The target was an antitoxin of the HicB family, from a bacterial type II toxin-antitoxin system, and the sequence used may cover only one of its domains. The binder was a nanobody.

Target sequence: MKQPVQTSLKEGVNFIKLNRLPNKKLLSPLDAIVEPDDDGYIARTTDLPLYSFGDDIVEAVDSLKHEIESLYNDLMENDEFTEDWLRIKSFLKERITDFP

Starting nanobody: QVKLEESGGGLVQAGGSLRLSCAASGRYFGMYDMGWFRQTPGKERELVAAIDGLGRDTHYADSVKGRFTISRDNAKSTVYLQMNSLKPEDTAVYYCAARLGDSDYGYWGPGTQVTVSS

Computed backbone of the complex, before any changes:
Amino acid sequence: MKQPVQTSLKEGVNFIKLNRLPNKKLLSPLDAIVEPDDDGYIARTTDLPLYSFGDDIVEAVDSLKHEIESLYNDLMENDEFTEDWLRIKSFLKERITDFP
Amino acid sequence: QVKLEESGGGLVQAGGSLRLSCAASGRYFGMYDMGWFRQTPGKERELVAAIDGLGRDTHYADSVKGRFTISRDNAKSTVYLQMNSLKPEDTAVYYCAARLGDSDYGYWGPGTQVTVSS
């Protein structure tokens, strides 16, 4: 009775914790959701409105991790942001450091 | 931090159509939920349509449901409002707005006038 669709090939919503980042140290886990999206998967953080896509779960999660690091780098450049962005900066600053 | 600018407003006859565009500049457009608001003189701004950062969830005011469609193109950092079957009551200044997460809308364009003649 399996459906080749697929799916679209993809099933279910998975709640996961990100325990490490590819190039930075993660001081506490980040919560994420991975779910099917027509042609692949979407991964998104639950505490931030960040998301990314991949052909499979691993790609989507890896891409999300890189987006998190890119955002971290941009926000750590200075404090010239609105209050809502400064809250995001504080959230990341508590959880990520450049020194593994 | 996003900056917003609307275009596509103007004068149109009742029953006509207009498409408003809102160009966003700045990074991380996909992190913002977007909305279209409208305001007539002496009245409060009202939410007309809203769309989440992914473009998956939309909401419409009852007065425009079935006639207006919000959409976004994150690759072009643009949100749209397709307005069909326009009525004189739709005459207003239309504002594009953005919010980050569950906050109130904190980023606003200057607005574009839509005038629907009977």

Residues are numbered sequentially along each chain, without an antibody numbering scheme. The site on the target spanned strands (including E35, I42, L50 and Y51), helices (including L71, D74, D84, W85 and I88) and loops (including P49 and E80 to T82), mixing nonpolar and acidic side chains. All structures and binding outcomes here were computed, and none was measured. Each variant was made from, and compared with, the best design up to that point, called the parent sequence.

## Variant 1: M31→I and Y107→N

Together, M31→I in CDR1 and Y107→N in CDR3 were predicted to diminish binding sharply. In the parent, M31 lay against the target's P49, L50, L71 and W85, while Y107 hydrogen-bonded to target T82 and D84 and rested on the latter. The variant had no reliable binding pose. Branched isoleucine and small asparagine may both have lacked reach, but their effects could not be separated.

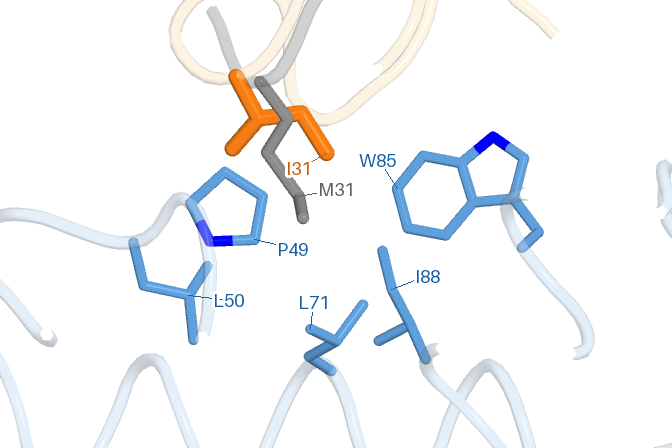
M31→I near the target's P49, L50, L71, W85 and I88, with the old side chain gray, the new one orange and target residues blue. Only one of the repeated predictions is pictured each time, with dashes for its possible hydrogen bonds; a bond that most other predictions lack is treated as absent in the text.

## Variant 2: Y32→N and R56→N

With Y32→N in CDR1 and R56→N in CDR2, the nanobody was a far poorer predicted binder. Y32 had packed against and hydrogen-bonded to the target's W85. R56 had formed a salt bridge with target E35, although it also sat near the like-charged R44. Asparagine offered neither ring nor charge, and either loss could explain why no dependable pose emerged.

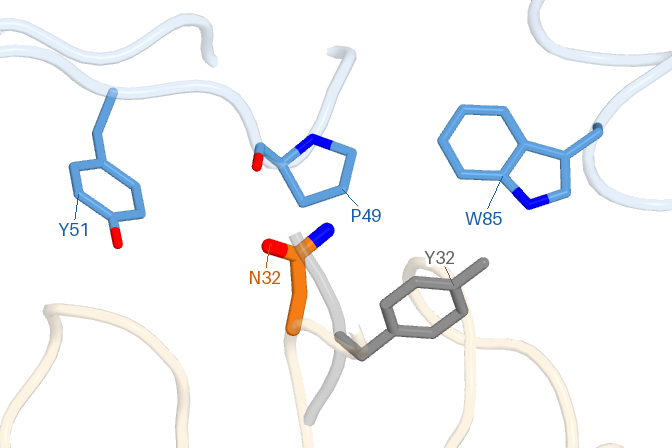
Y32→N, overlaid on the parent's pose, with target P49, Y51 and W85.

## Variant 3: Y28→S and G30→I

The CDR1 replacements Y28→S and G30→I greatly diminished predicted binding. Y28 had rested on the target's L71, D74 and W85 and hydrogen-bonded to D74, whereas G30 only grazed target P49 and Y51. The variant could not be placed with confidence. Serine may have left a gap, or isoleucine may have crowded the loop.

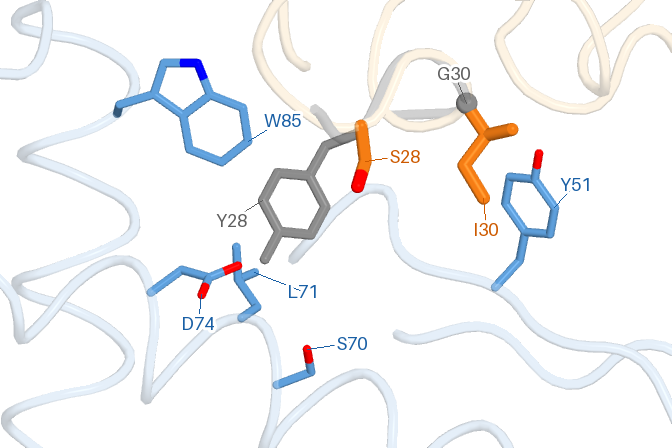
Y28→S and G30→I, overlaid on the parent's pose, with target Y51, S70, L71, D74 and W85.

## Variant 4: R27→N

R27→N alone made a much poorer predicted binder. This CDR1 arginine had formed a salt bridge with D74 on a target helix, and without it the pose became uncertain. Asparagine is shorter and neutral, which suggests that a long, positively charged side chain suited this acidic spot.

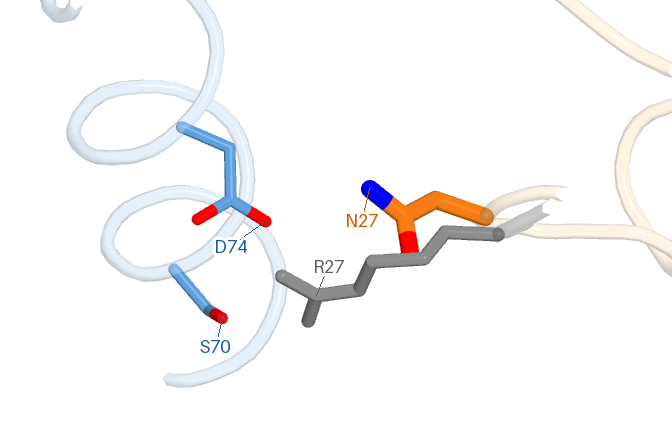
R27→N, overlaid on the parent's pose, with target S70 and D74.

## Variant 5: L100→D

Predicted binding fell steeply with L100→D in CDR3. The leucine had nestled against the target's D84, W85 and I88, and the variant found no convincing pose. Aspartate removed nonpolar surface and would have put a negative charge beside D84, both probably unfavorable.

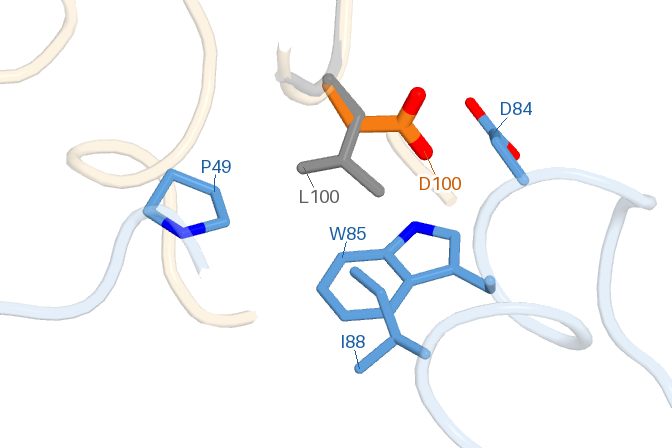
L100→D, overlaid on the parent's pose, with target P49, D84, W85 and I88.

## Variant 6: L54→D

The CDR2 replacement L54→D was predicted to diminish binding severely. L54 had covered I42 and Y51 on the target's strands, and no trustworthy pose remained after the change. Burying a carboxylate against a nonpolar surface costs it its surrounding water, a likely reason for the decline.

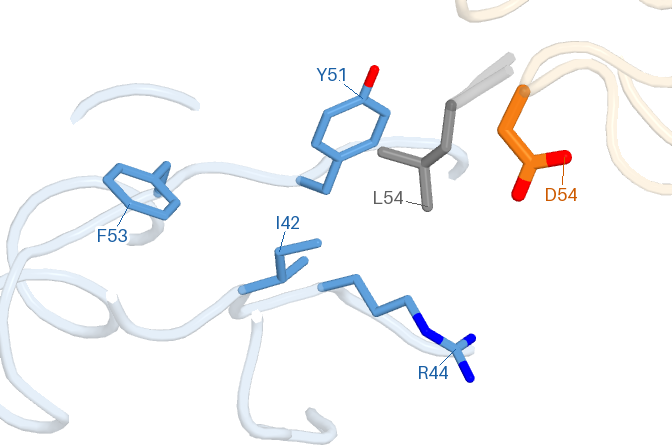
L54→D with target I42, R44, Y51 and F53.

## Variant 7: Y28→F and Y32→L

Combining Y28→F with Y32→L gave a far poorer predicted binder. Both new side chains were hydrophobic, but neither could repeat the tyrosines' hydrogen bonds, from Y28 to target D74 and from Y32 to target W85. The pose was unresolved. Nonpolar bulk alone seemed insufficient, though neither replacement could be singled out.

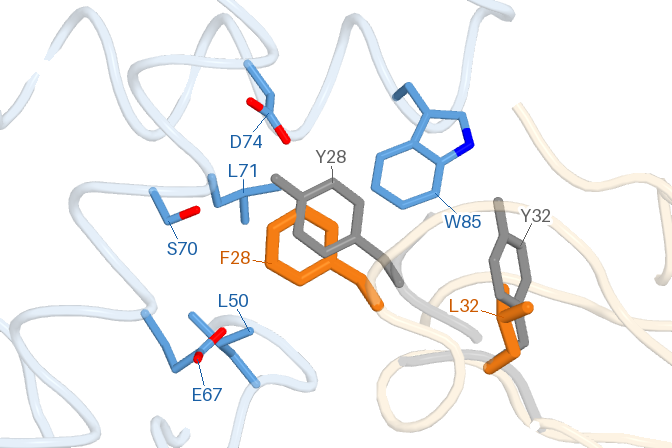
Y28→F and Y32→L with target L50, E67, S70, L71, D74 and W85.

## Variant 8: Y32→I and G101→N

Y32→I, paired with G101→N in CDR3, strongly diminished predicted binding. Y32 had supplied a ring and a hydroxyl to the target's W85, while G101 only brushed target P49. No reliable complex was modelled. Isoleucine lacked both of the tyrosine's features, but losing a flexible glycine might also have disturbed CDR3.

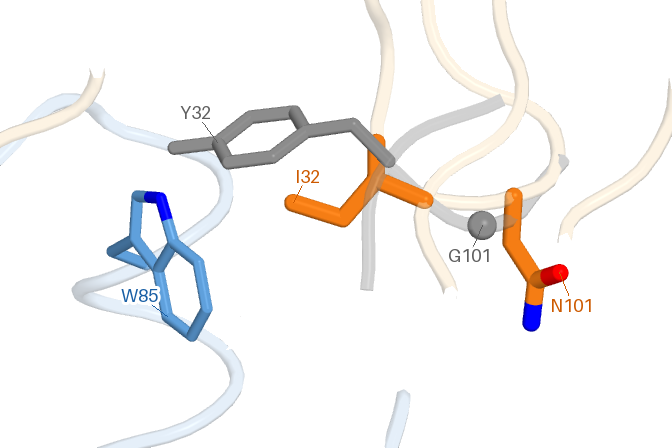
G101→N and Y32→I with target W85.

## Variant 9: Y28→S

On its own, Y28→S produced a much poorer predicted binder. The pose was again uncertain, so variant 3 had not needed G30→I to fare badly. Serine kept a hydroxyl, but was probably too short to reach the target's D74 and too small to cover its L71 and W85.

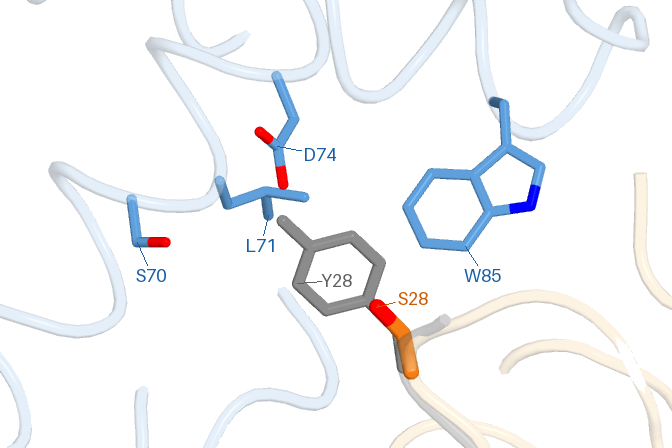
Y28→S, overlaid on the parent's pose, with target S70, L71, D74 and W85.

## Variant 10: L100→Y

L100→Y was predicted to diminish binding by a wide margin. Where leucine had fitted against target D84, W85 and I88, tyrosine yielded no credible pose. Since aspartate had also fared badly, this spot seemed to select for both shape and nonpolar character, and a long, rigid ring may not have fitted.

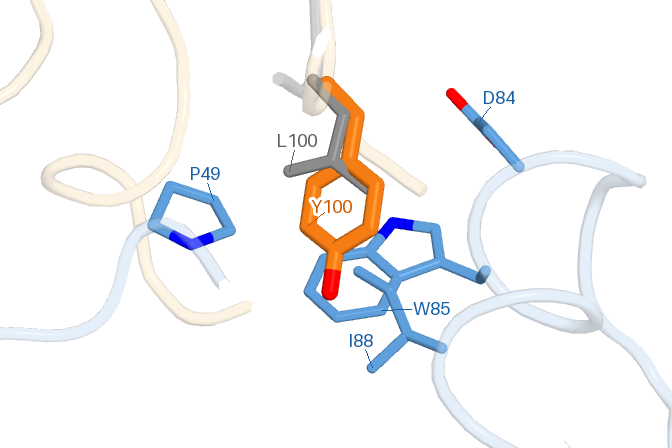
L100→Y, overlaid on the parent's pose, with target P49, D84, W85 and I88.

## Variant 11: Y28→I and Y32→H

The nanobody carrying Y28→I and Y32→H was a far poorer predicted binder. Its position on the target was not established. Isoleucine could not make Y28's hydrogen bond to target D74, and histidine, though aromatic, had less reach than Y32 toward target W85. Either shortfall could have been responsible.

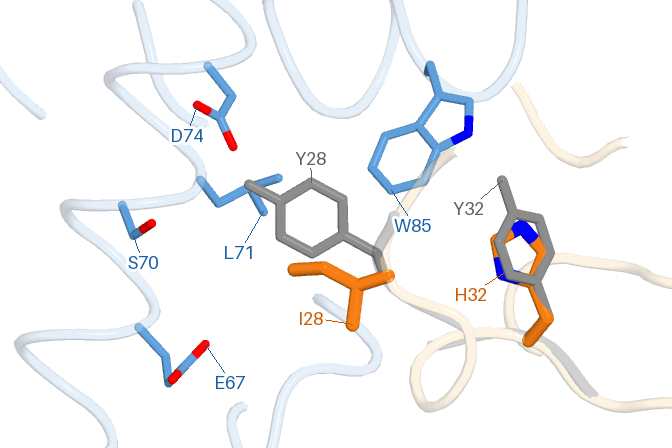
Y28→I and Y32→H, overlaid on the parent's pose, with target E67, S70, L71, D74 and W85.

## Variant 12: Y32→E and L100→Y

A large drop in predicted binding followed Y32→E with L100→Y. Both original side chains had leaned on the target's W85, and the variant lacked a dependable pose. L100→Y had caused such a drop by itself, so little could be learned about the glutamate.

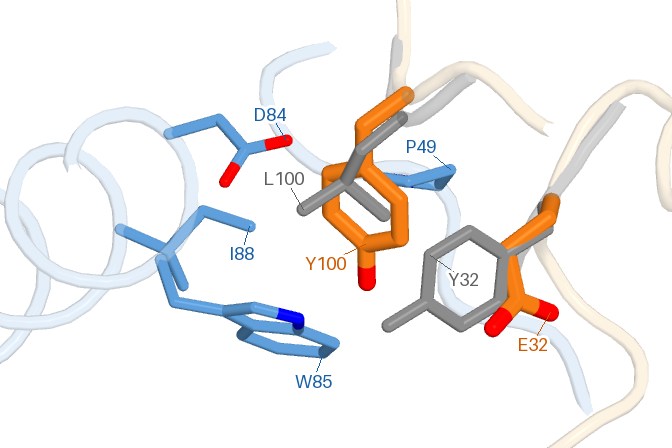
L100→Y and Y32→E, overlaid on the parent's pose, with target P49, D84, W85 and I88.

## Variant 13: Y32→F

Y32→F made a poorer predicted binder. Phenylalanine still packed against the target's W85 but lost the hydrogen bond to it. Elsewhere, the nanobody's framework residue Q1 stopped packing against target F81, T82 and W85. Because only a hydroxyl had been removed, that group appeared to help seat the nanobody. The starting design remained the parent.

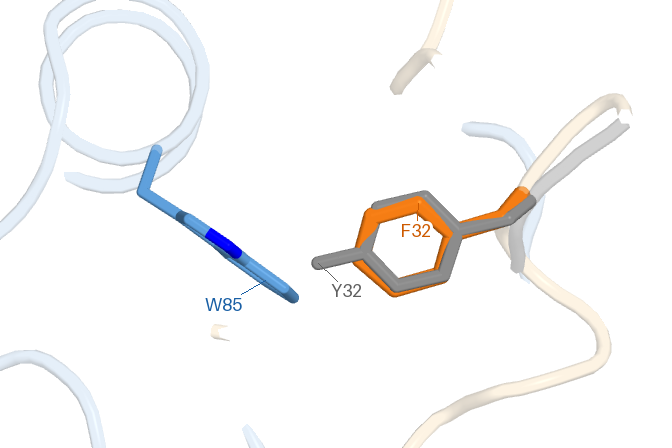
Y32→F with target W85.

## Variant 14: Y105→W and G106→S

The CDR3 replacements Y105→W and G106→S were predicted to boost binding. Neither position had touched the target consistently before. Afterward W105 still did not, S106 just grazed target D84, and the nanobody's Q1 lost its packing on target W85. These contacts did not explain the gain. An effect on loop shape was possible, but neither replacement could be credited alone. Both were carried into the new parent sequence.

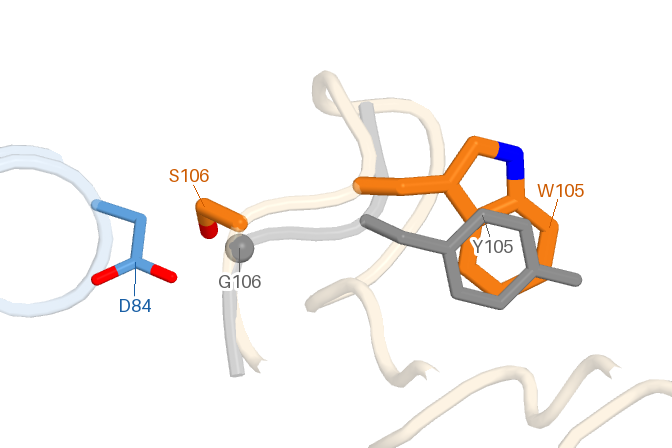
G106→S and Y105→W with target D84.

## Variant 15: L100→M and Y107→H

Introducing L100→M and Y107→H gave a much poorer predicted binder. The parent's L100 had packed on target D84, W85 and I88, and its Y107 had hydrogen-bonded to target T82 and D84. Although both replacements were fairly conservative, no firm pose emerged. Methionine's different shape or histidine's shorter reach may have been enough, and the parent was kept.

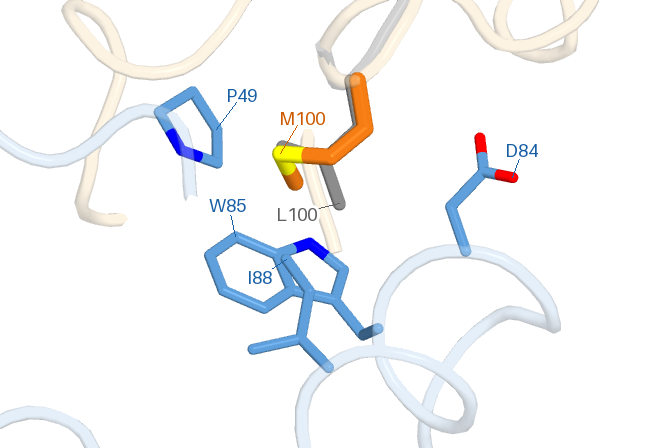
L100→M with target P49, D84, W85 and I88.

## Variant 16: L54→P

With L54→P, the nanobody was a better predicted binder. Proline packed against the target's I42 and Y51, as leucine had. Compared with the parent, the backbone of nanobody G30 gained a hydrogen bond to target Y51, R56 gained packing on target E35, and Y28 on target D74. Unlike aspartate, proline kept the contact nonpolar, and its ring may have steadied CDR2 in a helpful shape. This variant became the parent sequence.

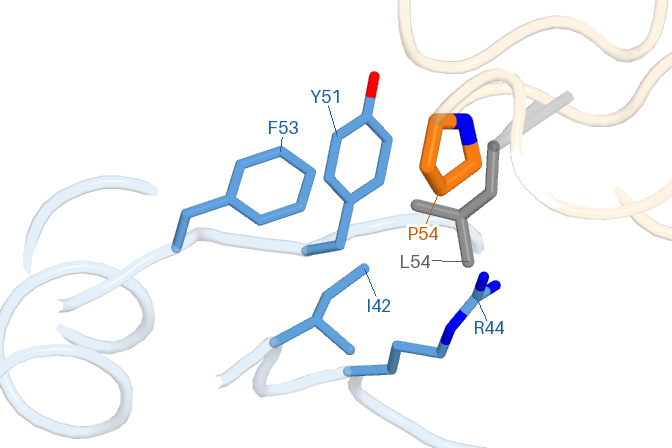
L54→P with target I42, R44, Y51 and F53.

## Variant 17: G101→M

G101→M left predicted binding essentially unchanged. Glycine had scarcely reached the target's P49, whereas methionine lay against target D47, L48 and P49. The added contact brought no clear benefit, perhaps because ordering a flexible side chain offset it. The replacement was not carried forward.

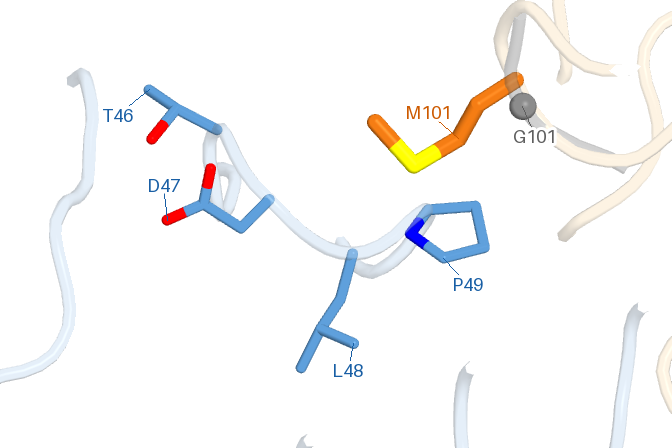
G101→M with target T46, D47, L48 and P49.

## Variant 18: Y32→W and Y107→R

Y32→W together with Y107→R was predicted to diminish binding greatly. W32 packed on target D84 and W85 but lacked the tyrosine's hydrogen bond. R107 kept a hydrogen bond to target T82, packed against it and formed a salt bridge with target D84, to which nanobody S106 now hydrogen-bonded. However, the pose shifted, and the nanobody's Q1 and Y28 lost packing on target F81 and D74, respectively. The new contacts apparently did not make up for the altered fit, which could not be assigned to either replacement.

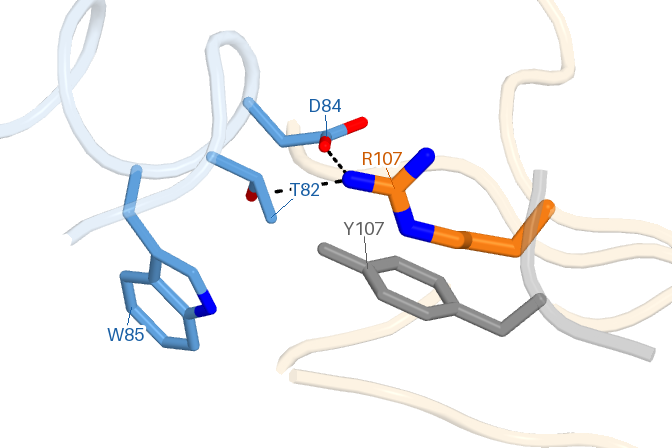
Y107→R with target T82, D84 and W85.

## Variant 19: L100→A

L100→A resulted in a far poorer predicted binder. In this parent, leucine touched the target's P49 as well as D84, W85 and I88, and with alanine there was no reliable pose. A methyl group probably left the space underfilled. Read alongside aspartate and tyrosine, this suggested a need for a nonpolar side chain of leucine's size.

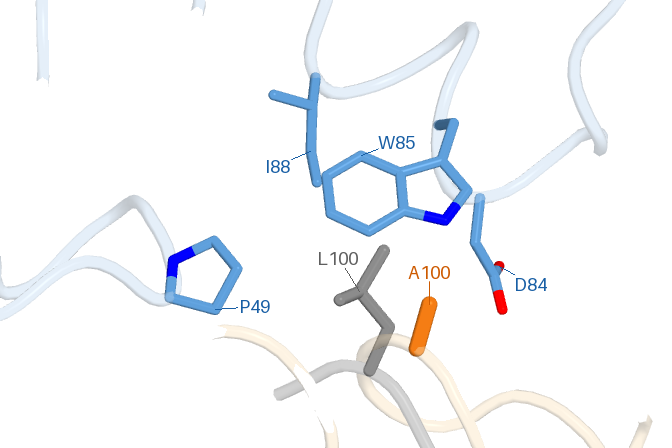
L100→A with target P49, D84, W85 and I88.

## What the target wants

The best design overall was variant 16, which carried L54→P, Y105→W and G106→S. It was a far better predicted binder than the starting nanobody, and its interface was modelled with confidence.

Final sequence: QVKLEESGGGLVQAGGSLRLSCAASGRYFGMYDMGWFRQTPGKERELVAAIDGPGRDTHYADSVKGRFTISRDNAKSTVYLQMNSLKPEDTAVYYCAARLGDSDWSYWGPGTQVTVSS

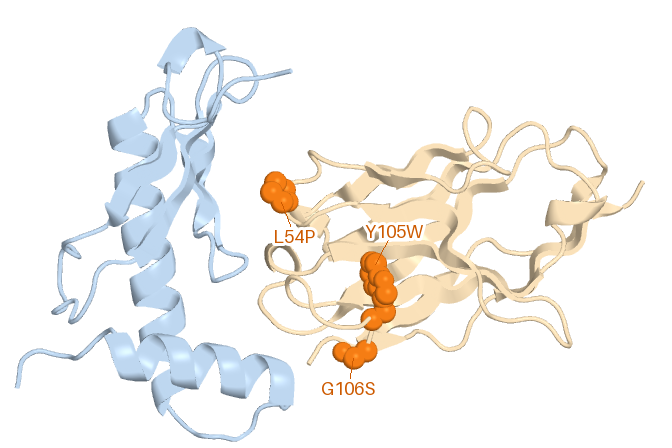
The whole final complex, with the target pale blue, the nanobody pale orange and the side chains that differ from the start as orange spheres.

The predictions favored surrounding the target's W85 with the nanobody's Y28, M31, Y32 and L100. Single replacements supported leucine at 100, tyrosine's hydroxyl at 32, and a large side chain at 28, where tyrosine also bonded to target D74. M31 and Y107, the latter bonding to target T82 and D84, were worth keeping, though each was only changed in pairs.

The target's acidic residues were met by arginines: R27 paired with D74, and R56, also never changed alone, with E35 and D37 in the final model. Over target I42 and Y51, the predictions favored a nonpolar residue at 54, with proline the best tried. The backbones of nanobody G30 and G53 and its framework N74 also hydrogen-bonded to that tyrosine. W105 and S106 were favored as a pair, for reasons that remained unclear.

The predictions argued against aspartate at 54 or 100, alanine or tyrosine at 100, shrinking R27 or Y28, and removing the hydroxyl of Y32. Extra contacts did not guarantee a gain, and the designs that fared best kept the side chains around the target's W85 unchanged.